The site on this DUF4258 domain-containing protein from Burkholderiales poses a mixed chemical problem. Nonpolar side chains lie beside exposed backbone groups and among charges of both signs, so a binder that covers the surface must also compensate polar groups for the water it displaces. All structures and binding outcomes here are computed predictions, not measurements.

Target sequence: MSQPTPIPLNDANMLRIIRELAQEPANVFVKKHARMRMKERSITLAQVVTCLRRGSIDEHAHESTGGDWRCTLRYQQAGDLVRVAAAIEKDESGQWIAVVTVF

The starting design is an 86-residue minibinder: SSEAEDLLLLYLQFRRFFRRAMRNGAERITDDDIRRFALRQLRRMNADDAEAQAGGQLSPEERAEVERKVRILRIFNRILAAEAAQ

The two are predicted to dock like this:
């Protein structure tokens, strides 16, 4: 099917795209606010990337005001719970994950 | 340590950019290429400001951050170029 139909926005599609992108850490861009929250909460980049790769949906996929897809993921390991607010952003050169904040 | 993680991530992102350029036939990464890369990185990390997204001028702090990244990226470029010449 070669029709240029947009991929529907839902949790399954959002997760699939996030997991594919997060296989390569170079696709992950941590926003300034998220960096501040990581420092406050002693959350490492490794924990954020693990949440992107293996986490489950915490807040459902939705479209932001700017048109980007957004969701929140959660991942718990050894009693540590990490929540990541993520967006899929893009420009003419490709797509990436923006880490908007962490909890 | 957030500073070390930030440097590693920047290196990985630049290395991918470098490798893509080489695969596409570039002879080298120019200083202009590095400056454009640094600006794109800044915009991706700070682009919650609607006026900045509309192409406004960089603040003095943002300009200083771009110049700091440019200095770091020049070092990464030398390392990667040396490795590619082996």
């Amino acid at each position: 099917m070669s029709q240029p139909t947009p991929i529907p926005l839902n949790d399954a599609n959002m997760l699939r795209i996030i997991r594919e992108l997060a296989q390569e850490p170079a696709n992950v861009f941590v926003k300034k606010h998220a960096r501040m929250r990581m420092k406050e909460r002693s959350i490492t980049l490794a924990q954020v990337v693990t949440c992107l790769r293996r986490g489950s949906i915490d807040e459902h996929a939705h479209e932001s005001t700017g048109g980007d897809w957004r969701c929140t993921l959660r991942y718990q390991q050894a009693g540590d719970l990490v929540r990541v607010a993520a967006a899929i952003e893009k420009d003419e050169s490709g797509q990436w994950i923006a880490v908007v904040t962490v909890f | 340590s957030s500073e070390a993680e930030d440097l590693l991530l920047l290196y990985l992102q630049f290395r991918r950019f470098f490798r893509r350029a080489m695969r596409n036939g570039a002879e080298r990464i120019t200083d202009d290429d590095i400056r454009r890369f640094a600006l794109r990185q800044l915009r991706r990390m700070n682009a919650d400001d609607a006026e900045a997204q509309a192409g406004g001028q960089l603040s003095p702090e943002e300009r200083a951050e771009v110049e700091r990244k440019v200095r770091i990226l020049r070092i990464f470029n030398r390392i990667l170029a040396a490795e590619a010449a082996q």

From the binder's first helix, Glu5, Leu9, Gln13 and Arg16 meet the target's Leu45 and its segment from Pro25 to Phe29. From the second, Arg40, Gln41, Arg44 and Met45 face a surface that includes target Phe29, Lys32, Asp91 and Trp96, while the binder's loop residue Asp48 pairs with target Lys31. Each design is made from, and compared with, the best one so far, called the working design.

## Design 1: E5L

E5L, in the first helix, ranks far worse than the starting design. Glu5 both rests against target Leu45 and hydrogen-bonds to its backbone. Leucine keeps the packing but has no polar side-chain atom, which suggests that the hydrogen bond matters.

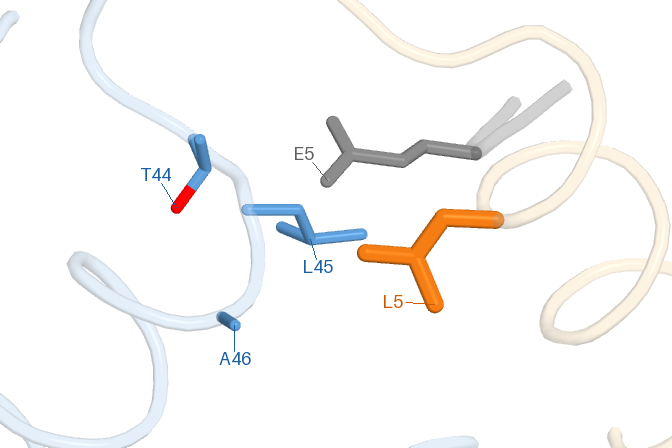
E5L near target Thr44, Leu45 and Ala46, with the old side chain in gray, the new one in orange and target residues in blue. The close-ups each come from a single predicted structure, whose polar contacts are dashed; some don't hold up in repeat predictions, and the text doesn't count them.

## Design 2: L9Y

L9Y is predicted to weaken binding greatly. Leu9, a turn further along the first helix, lies against target Pro25 and Leu45. The tyrosine variant cannot be placed reliably, so crowding by the larger ring is only a possible explanation.

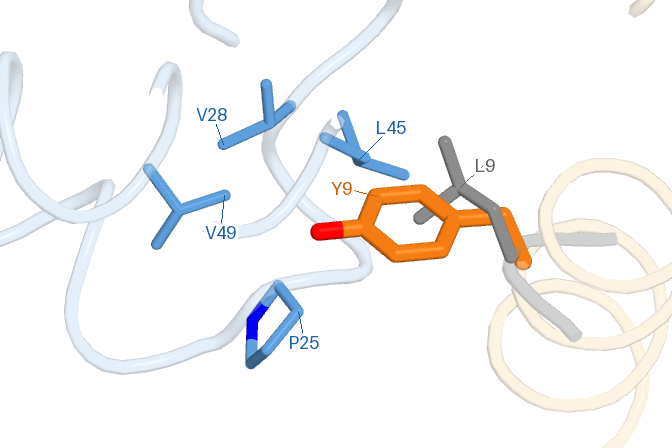
L9Y beside target Pro25, Val28, Leu45 and Val49.

## Design 3: E5W and Q13W

Together, E5W and Q13W are far inferior by the score. Trp5 contacts target Pro25 and Leu45 without glutamate's hydrogen bond. Trp13 meets target Phe29 and Trp96, and bonds to the backbone of Ala26 instead of Val28. Neighbours shift too: binder Leu9 leaves target Leu45 for Ala26 and Phe29, and binder Arg16 loses target Ala26. The large rings may displace the helix, but neither can be blamed alone.

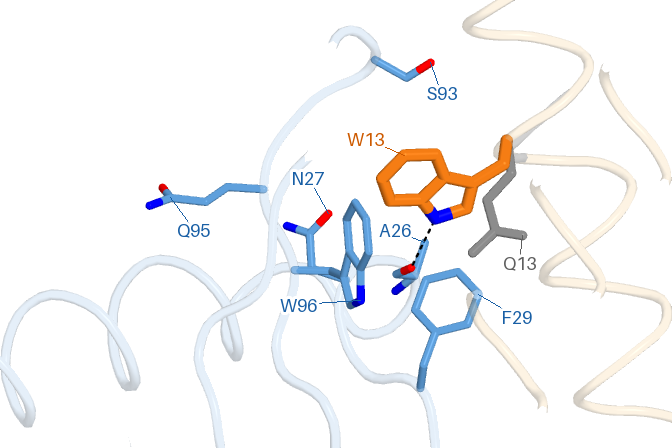
Q13W, with the old binder laid onto the new pose, near target Ala26, Phe29 and Trp96.

## Design 4: Q13D and R44K

Predicted affinity is much lower with Q13D and R44K. The shorter Asp13 only grazes target Ala26 and Phe29 and loses the bond to the Val28 backbone. Lys44 retains arginine's packing on target Phe29 and Trp96, but not its salt bridge to Asp91 or hydrogen bond to Ser93. Binder Glu5 also loses its hydrogen bond, so the penalty may have several sources.

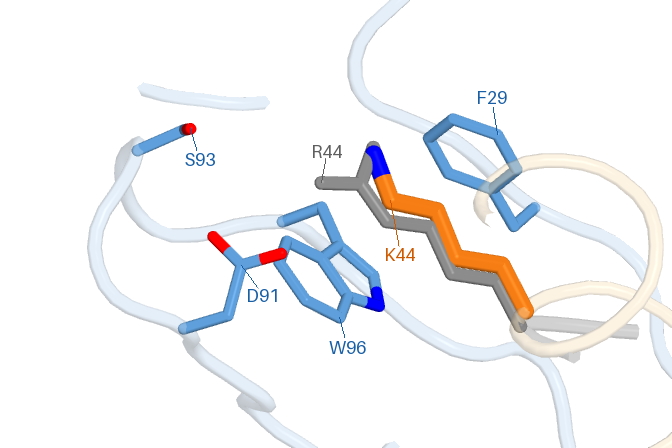
R44K among target Phe29, Asp91, Ser93 and Trp96.

## Design 5: L9I and R44E

The combination of L9I and R44E ranks far worse, and no dependable binding geometry emerges. Isoleucine changes the shape presented to target Pro25 and Leu45, while glutamate brings negative charge to a position that paired with target Asp91. Repulsion is plausible, although the two effects cannot be separated.

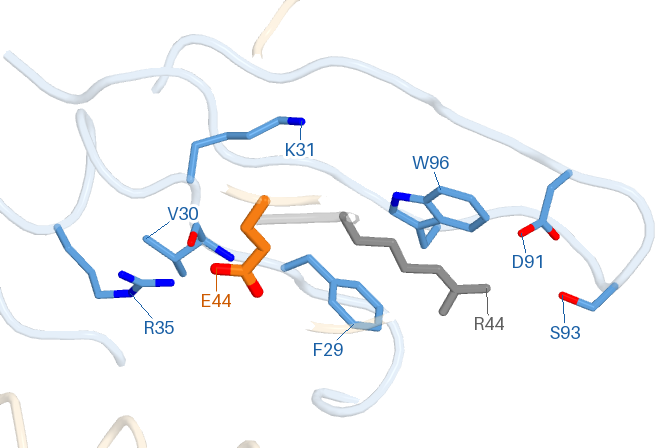
R44E, with the variant laid onto the earlier design's pose, near target Phe29, Lys31, Asp91 and Trp96.

## Design 6: E5Y

With E5Y, predicted binding is sharply reduced. Tyrosine still touches target Leu45 but, like leucine and tryptophan, makes no bond to its backbone. New contacts from binder Arg20 to the target Ser93 backbone and from binder Met45 to target Arg35 apparently do not compensate.

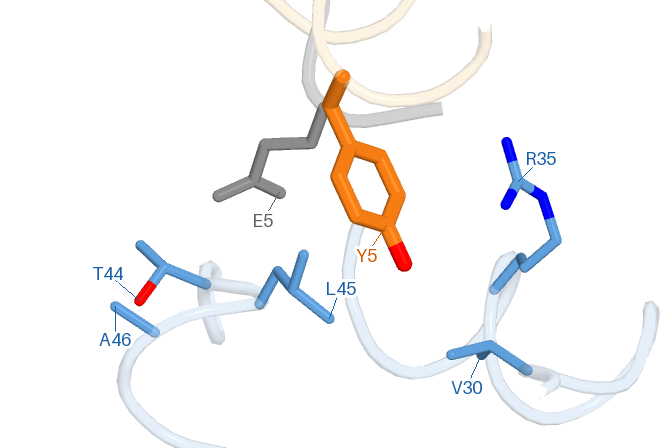
E5Y with target Arg35, Thr44, Leu45 and Ala46.

## Design 7: Q41F

Q41F is markedly inferior by the score. Gln41, in the second helix, lies against target Phe29, where another aromatic ring could in principle stack. The variant's placement is uncertain, however, and the contacts offer no explanation.

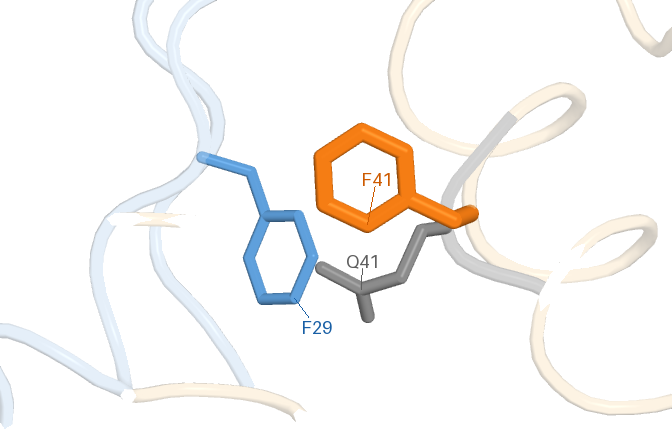
Q41F beside target Phe29.

## Design 8: R40K and R44Y

Pairing R40K with R44Y is predicted to weaken binding substantially. Both arginines engage target Asp91 and Ser93 in the working design, and the variant has no reliable pose. Losing both guanidinium groups, which combine charge with several hydrogen-bond donors, may leave this polar patch poorly matched.

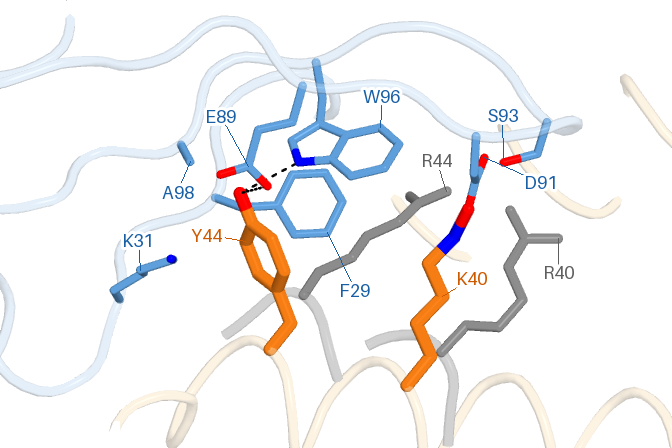
R44Y and R40K near target Phe29, Asp91, Ser93 and Trp96.

## Design 9: L9D

L9D gives a far lower predicted affinity. The modelled complex is too uncertain to assign new contacts, but a carboxylate is costly to strip of water and is probably a poor replacement for leucine against target Pro25 and Leu45.

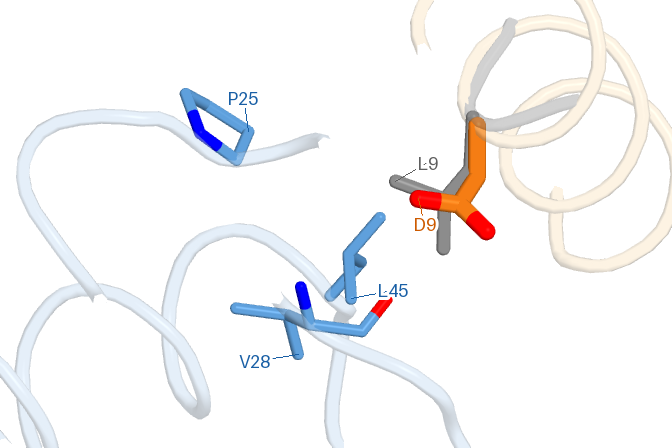
L9D, with the variant laid onto the earlier design's pose, beside target Pro25, Val28 and Leu45.

## Design 10: Q41E and R44K

The design carrying Q41E and R44K ranks much worse. Glu41 preserves the contact with target Phe29, and Lys44 again keeps the aromatic packing while losing target Asp91 and Ser93. This recurrence points toward a preference for arginine, though lysine is never tested alone and the new charge at binder position 41 may contribute.

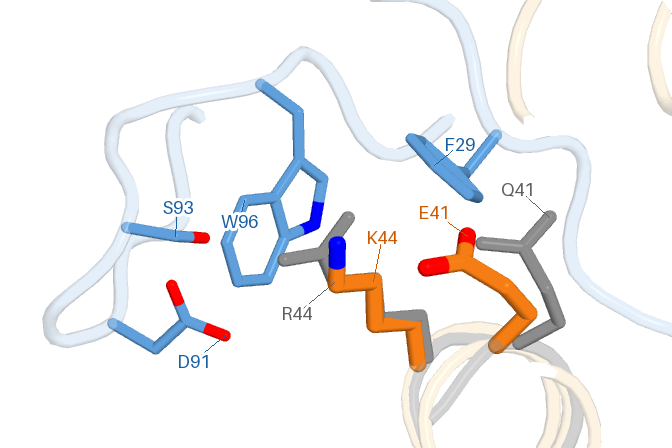
R44K and Q41E with target Phe29, Asp91, Ser93 and Trp96.

## Design 11: E5L and M45E

Predicted binding is reduced when E5L is combined with M45E. Leu5 again lacks the bond to the target Leu45 backbone, whereas binder Glu45 keeps methionine's main-chain hydrogen bond with target Lys32. The penalty is smaller than for E5L alone, so M45E may offset part of it, for reasons the contacts do not reveal.

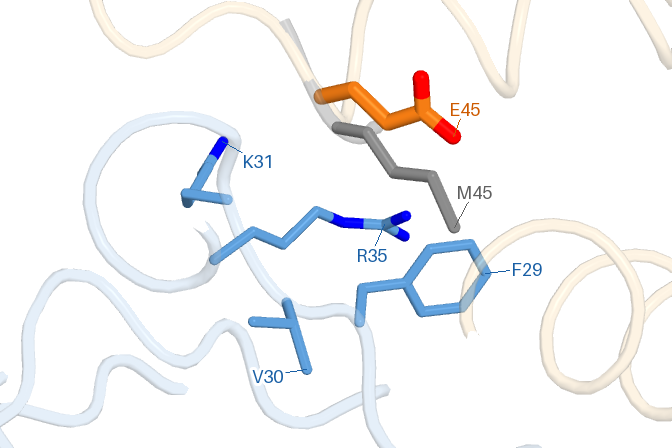
M45E near target Phe29, Val30, Lys31 and Arg35.

## Design 12: E5R

E5R is far inferior by the score, and its binding geometry is unresolved. Glutamate presumably accepts its hydrogen bond from the backbone NH of target Leu45. The side chain of arginine is a donor and could not fill that role.

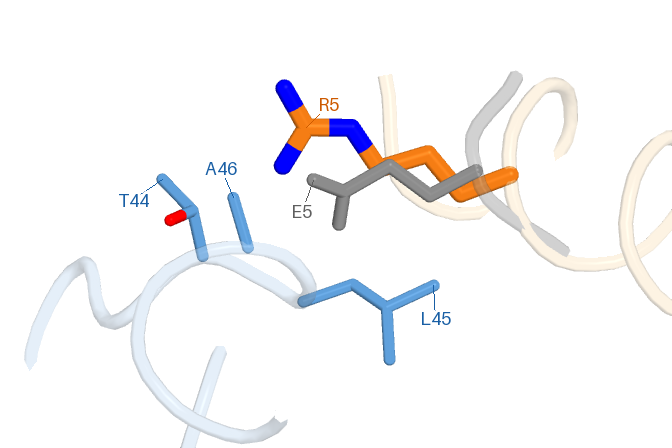
E5R beside target Thr44, Leu45 and Ala46.

## Design 13: M45T

M45T is predicted to strengthen binding greatly, and this variant becomes the working design. Thr45, near the end of the second helix, retains the main-chain bond with target Lys32 and adds packing against Phe29 and Val30. Because threonine branches close to its backbone, it may fit this closely approached strand better than long, flexible methionine does.

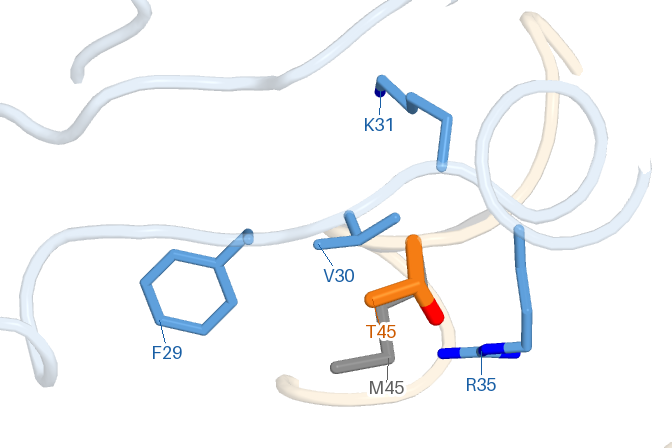
M45T near target Phe29, Val30, Lys31 and Arg35.

## Design 14: L12A

L12A ranks worse than the new working design. Leu12, in the first helix, only brushes target Pro25 and Ala26, and alanine keeps just the light touch on Ala26. Binder Glu5 also loses its packing against target Thr44, so this peripheral leucine may help to seat the helix.

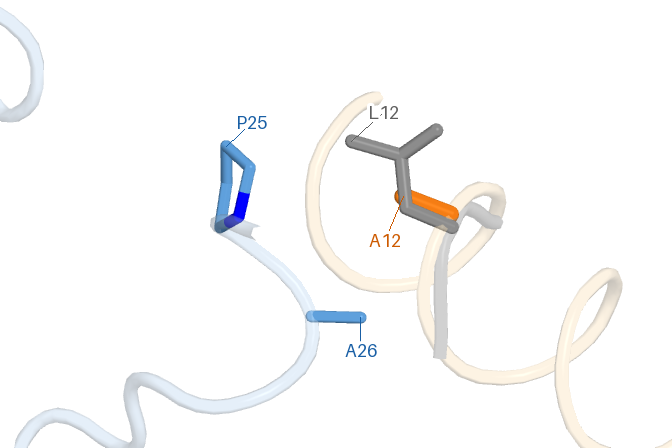
L12A beside target Pro25 and Ala26.

## Design 15: L9D

Repeated in the presence of Thr45, L9D leaves predicted affinity much lower. Leucine's packing on target Pro25 and Leu45 again gives way to an uncertain complex. The gain on the second helix apparently cannot make up for a charge at this nonpolar patch.

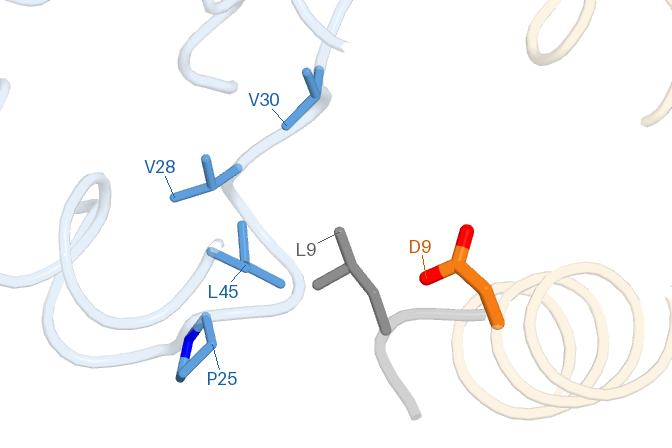
L9D with target Pro25, Val28, Val30 and Leu45.

## Design 16: T45S

T45S greatly reduces predicted binding. Serine keeps the main-chain bond with target Lys32 but loses the contacts with Phe29 and Val30. Since it retains threonine's hydroxyl and lacks only the methyl group, that methyl is the likely source of the useful packing.

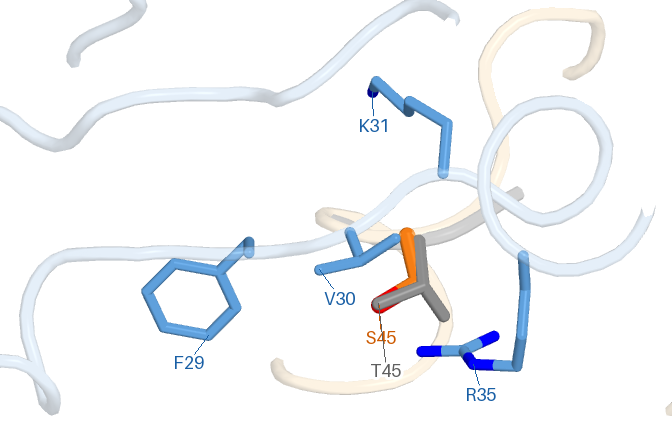
T45S near target Phe29, Val30, Lys31 and Arg35.

## Design 17: D6M and Q53R

D6M with Q53R is superior by the score, and both substitutions join M45T in the working design. In the first helix, Met6 exchanges aspartate's salt bridge to target Arg35 for packing against Val30, Arg35 and Leu45. In the third, where Gln53 has no persistent contact, Arg53 forms salt bridges with target Asp68 and Glu89, despite the nearby positive charge of Lys31. The backbone of binder Ala47 also gains a hydrogen bond to that lysine. Added burial, new charge pairing or both could account for the gain.

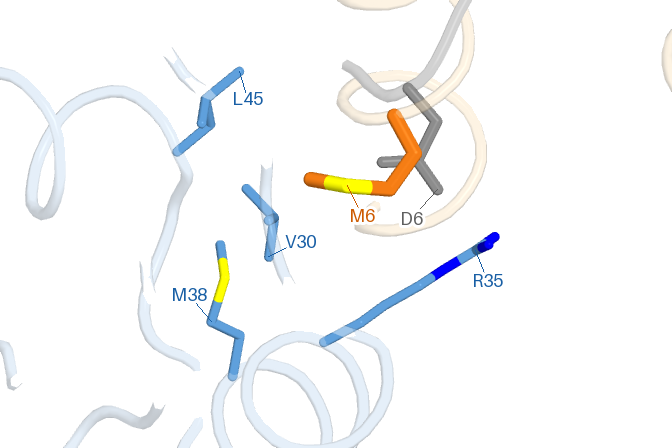
D6M among target Val30, Arg35, Met38 and Leu45.

## Design 18: R44N

R44N is predicted to weaken binding. Asn44 still touches target Phe29 and Trp96, and its backbone still bonds to Lys31, but the links to Asp91 and Ser93 disappear. Binder Arg40, which is not paired with target Asp91 in the working design, now takes it up, while binder Thr45 loses target Val30. This substitute salt bridge seems insufficient to replace Arg44.

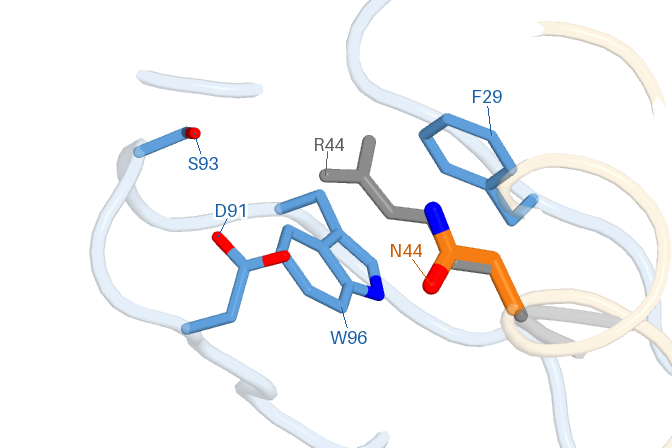
R44N with target Phe29, Asp91, Ser93 and Trp96.

## Design 19: G56T

Predicted binding is essentially unchanged by G56T, which is not carried forward. Neither glycine nor threonine at this binder loop position makes lasting contact with the target, consistent with the neutral result.

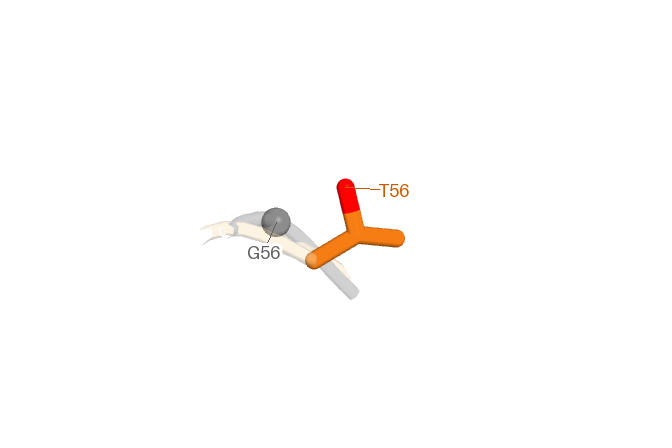
G56T, with no target residue close enough to be drawn.

## What the predictions favor

The best design overall is design 17, which carries D6M, M45T and Q53R. It ranks far better than the starting design, and its interface is predicted with confidence.

Final sequence: SSEAEMLLLLYLQFRRFFRRAMRNGAERITDDDIRRFALRQLRRTNADDAEARAGGQLSPEERAEVERKVRILRIFNRILAAEAAQ

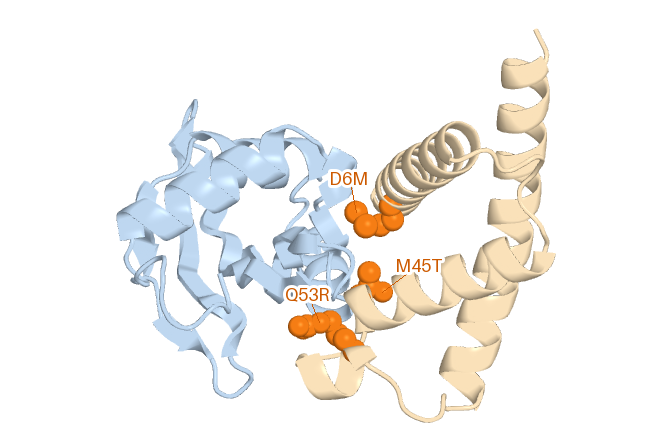
The whole final complex, with the target in pale blue, the binder in pale orange and side chains that differ from the start as orange spheres.

The predictions favor a binder that combines close packing with hydrogen bonds to the target's backbone. On the first helix, this means an acceptor at position 5, here glutamate, for the backbone of target Leu45, and Gln13 and Arg16 for those of target Val28 and Ala26. Leucine suits binder position 9, against target Pro25 and Leu45, and is preferred to alanine at binder position 12.

On the second helix, Thr45 provides the clearest gain, with a small branched side chain against target Phe29 and Val30. Binder Gln41 also rests on Phe29, and binder Arg44 covers target Phe29 and Trp96 while reaching Asp91 and Ser93. A flexible nonpolar Met6 and a cationic Arg53, the latter facing target Asp68 and Glu89, are favored as a pair.

The substitutions to avoid are those that trade the hydrogen bond of binder Glu5 for bulk or positive charge, put aspartate or tyrosine at position 9 or phenylalanine at 41, or remove the guanidinium of Arg44 or the methyl of Thr45. Every design that introduces an aromatic ring ranks far worse, so at the positions tested the modelled site favors closely fitted aliphatic groups and well-placed polar partners over added rings.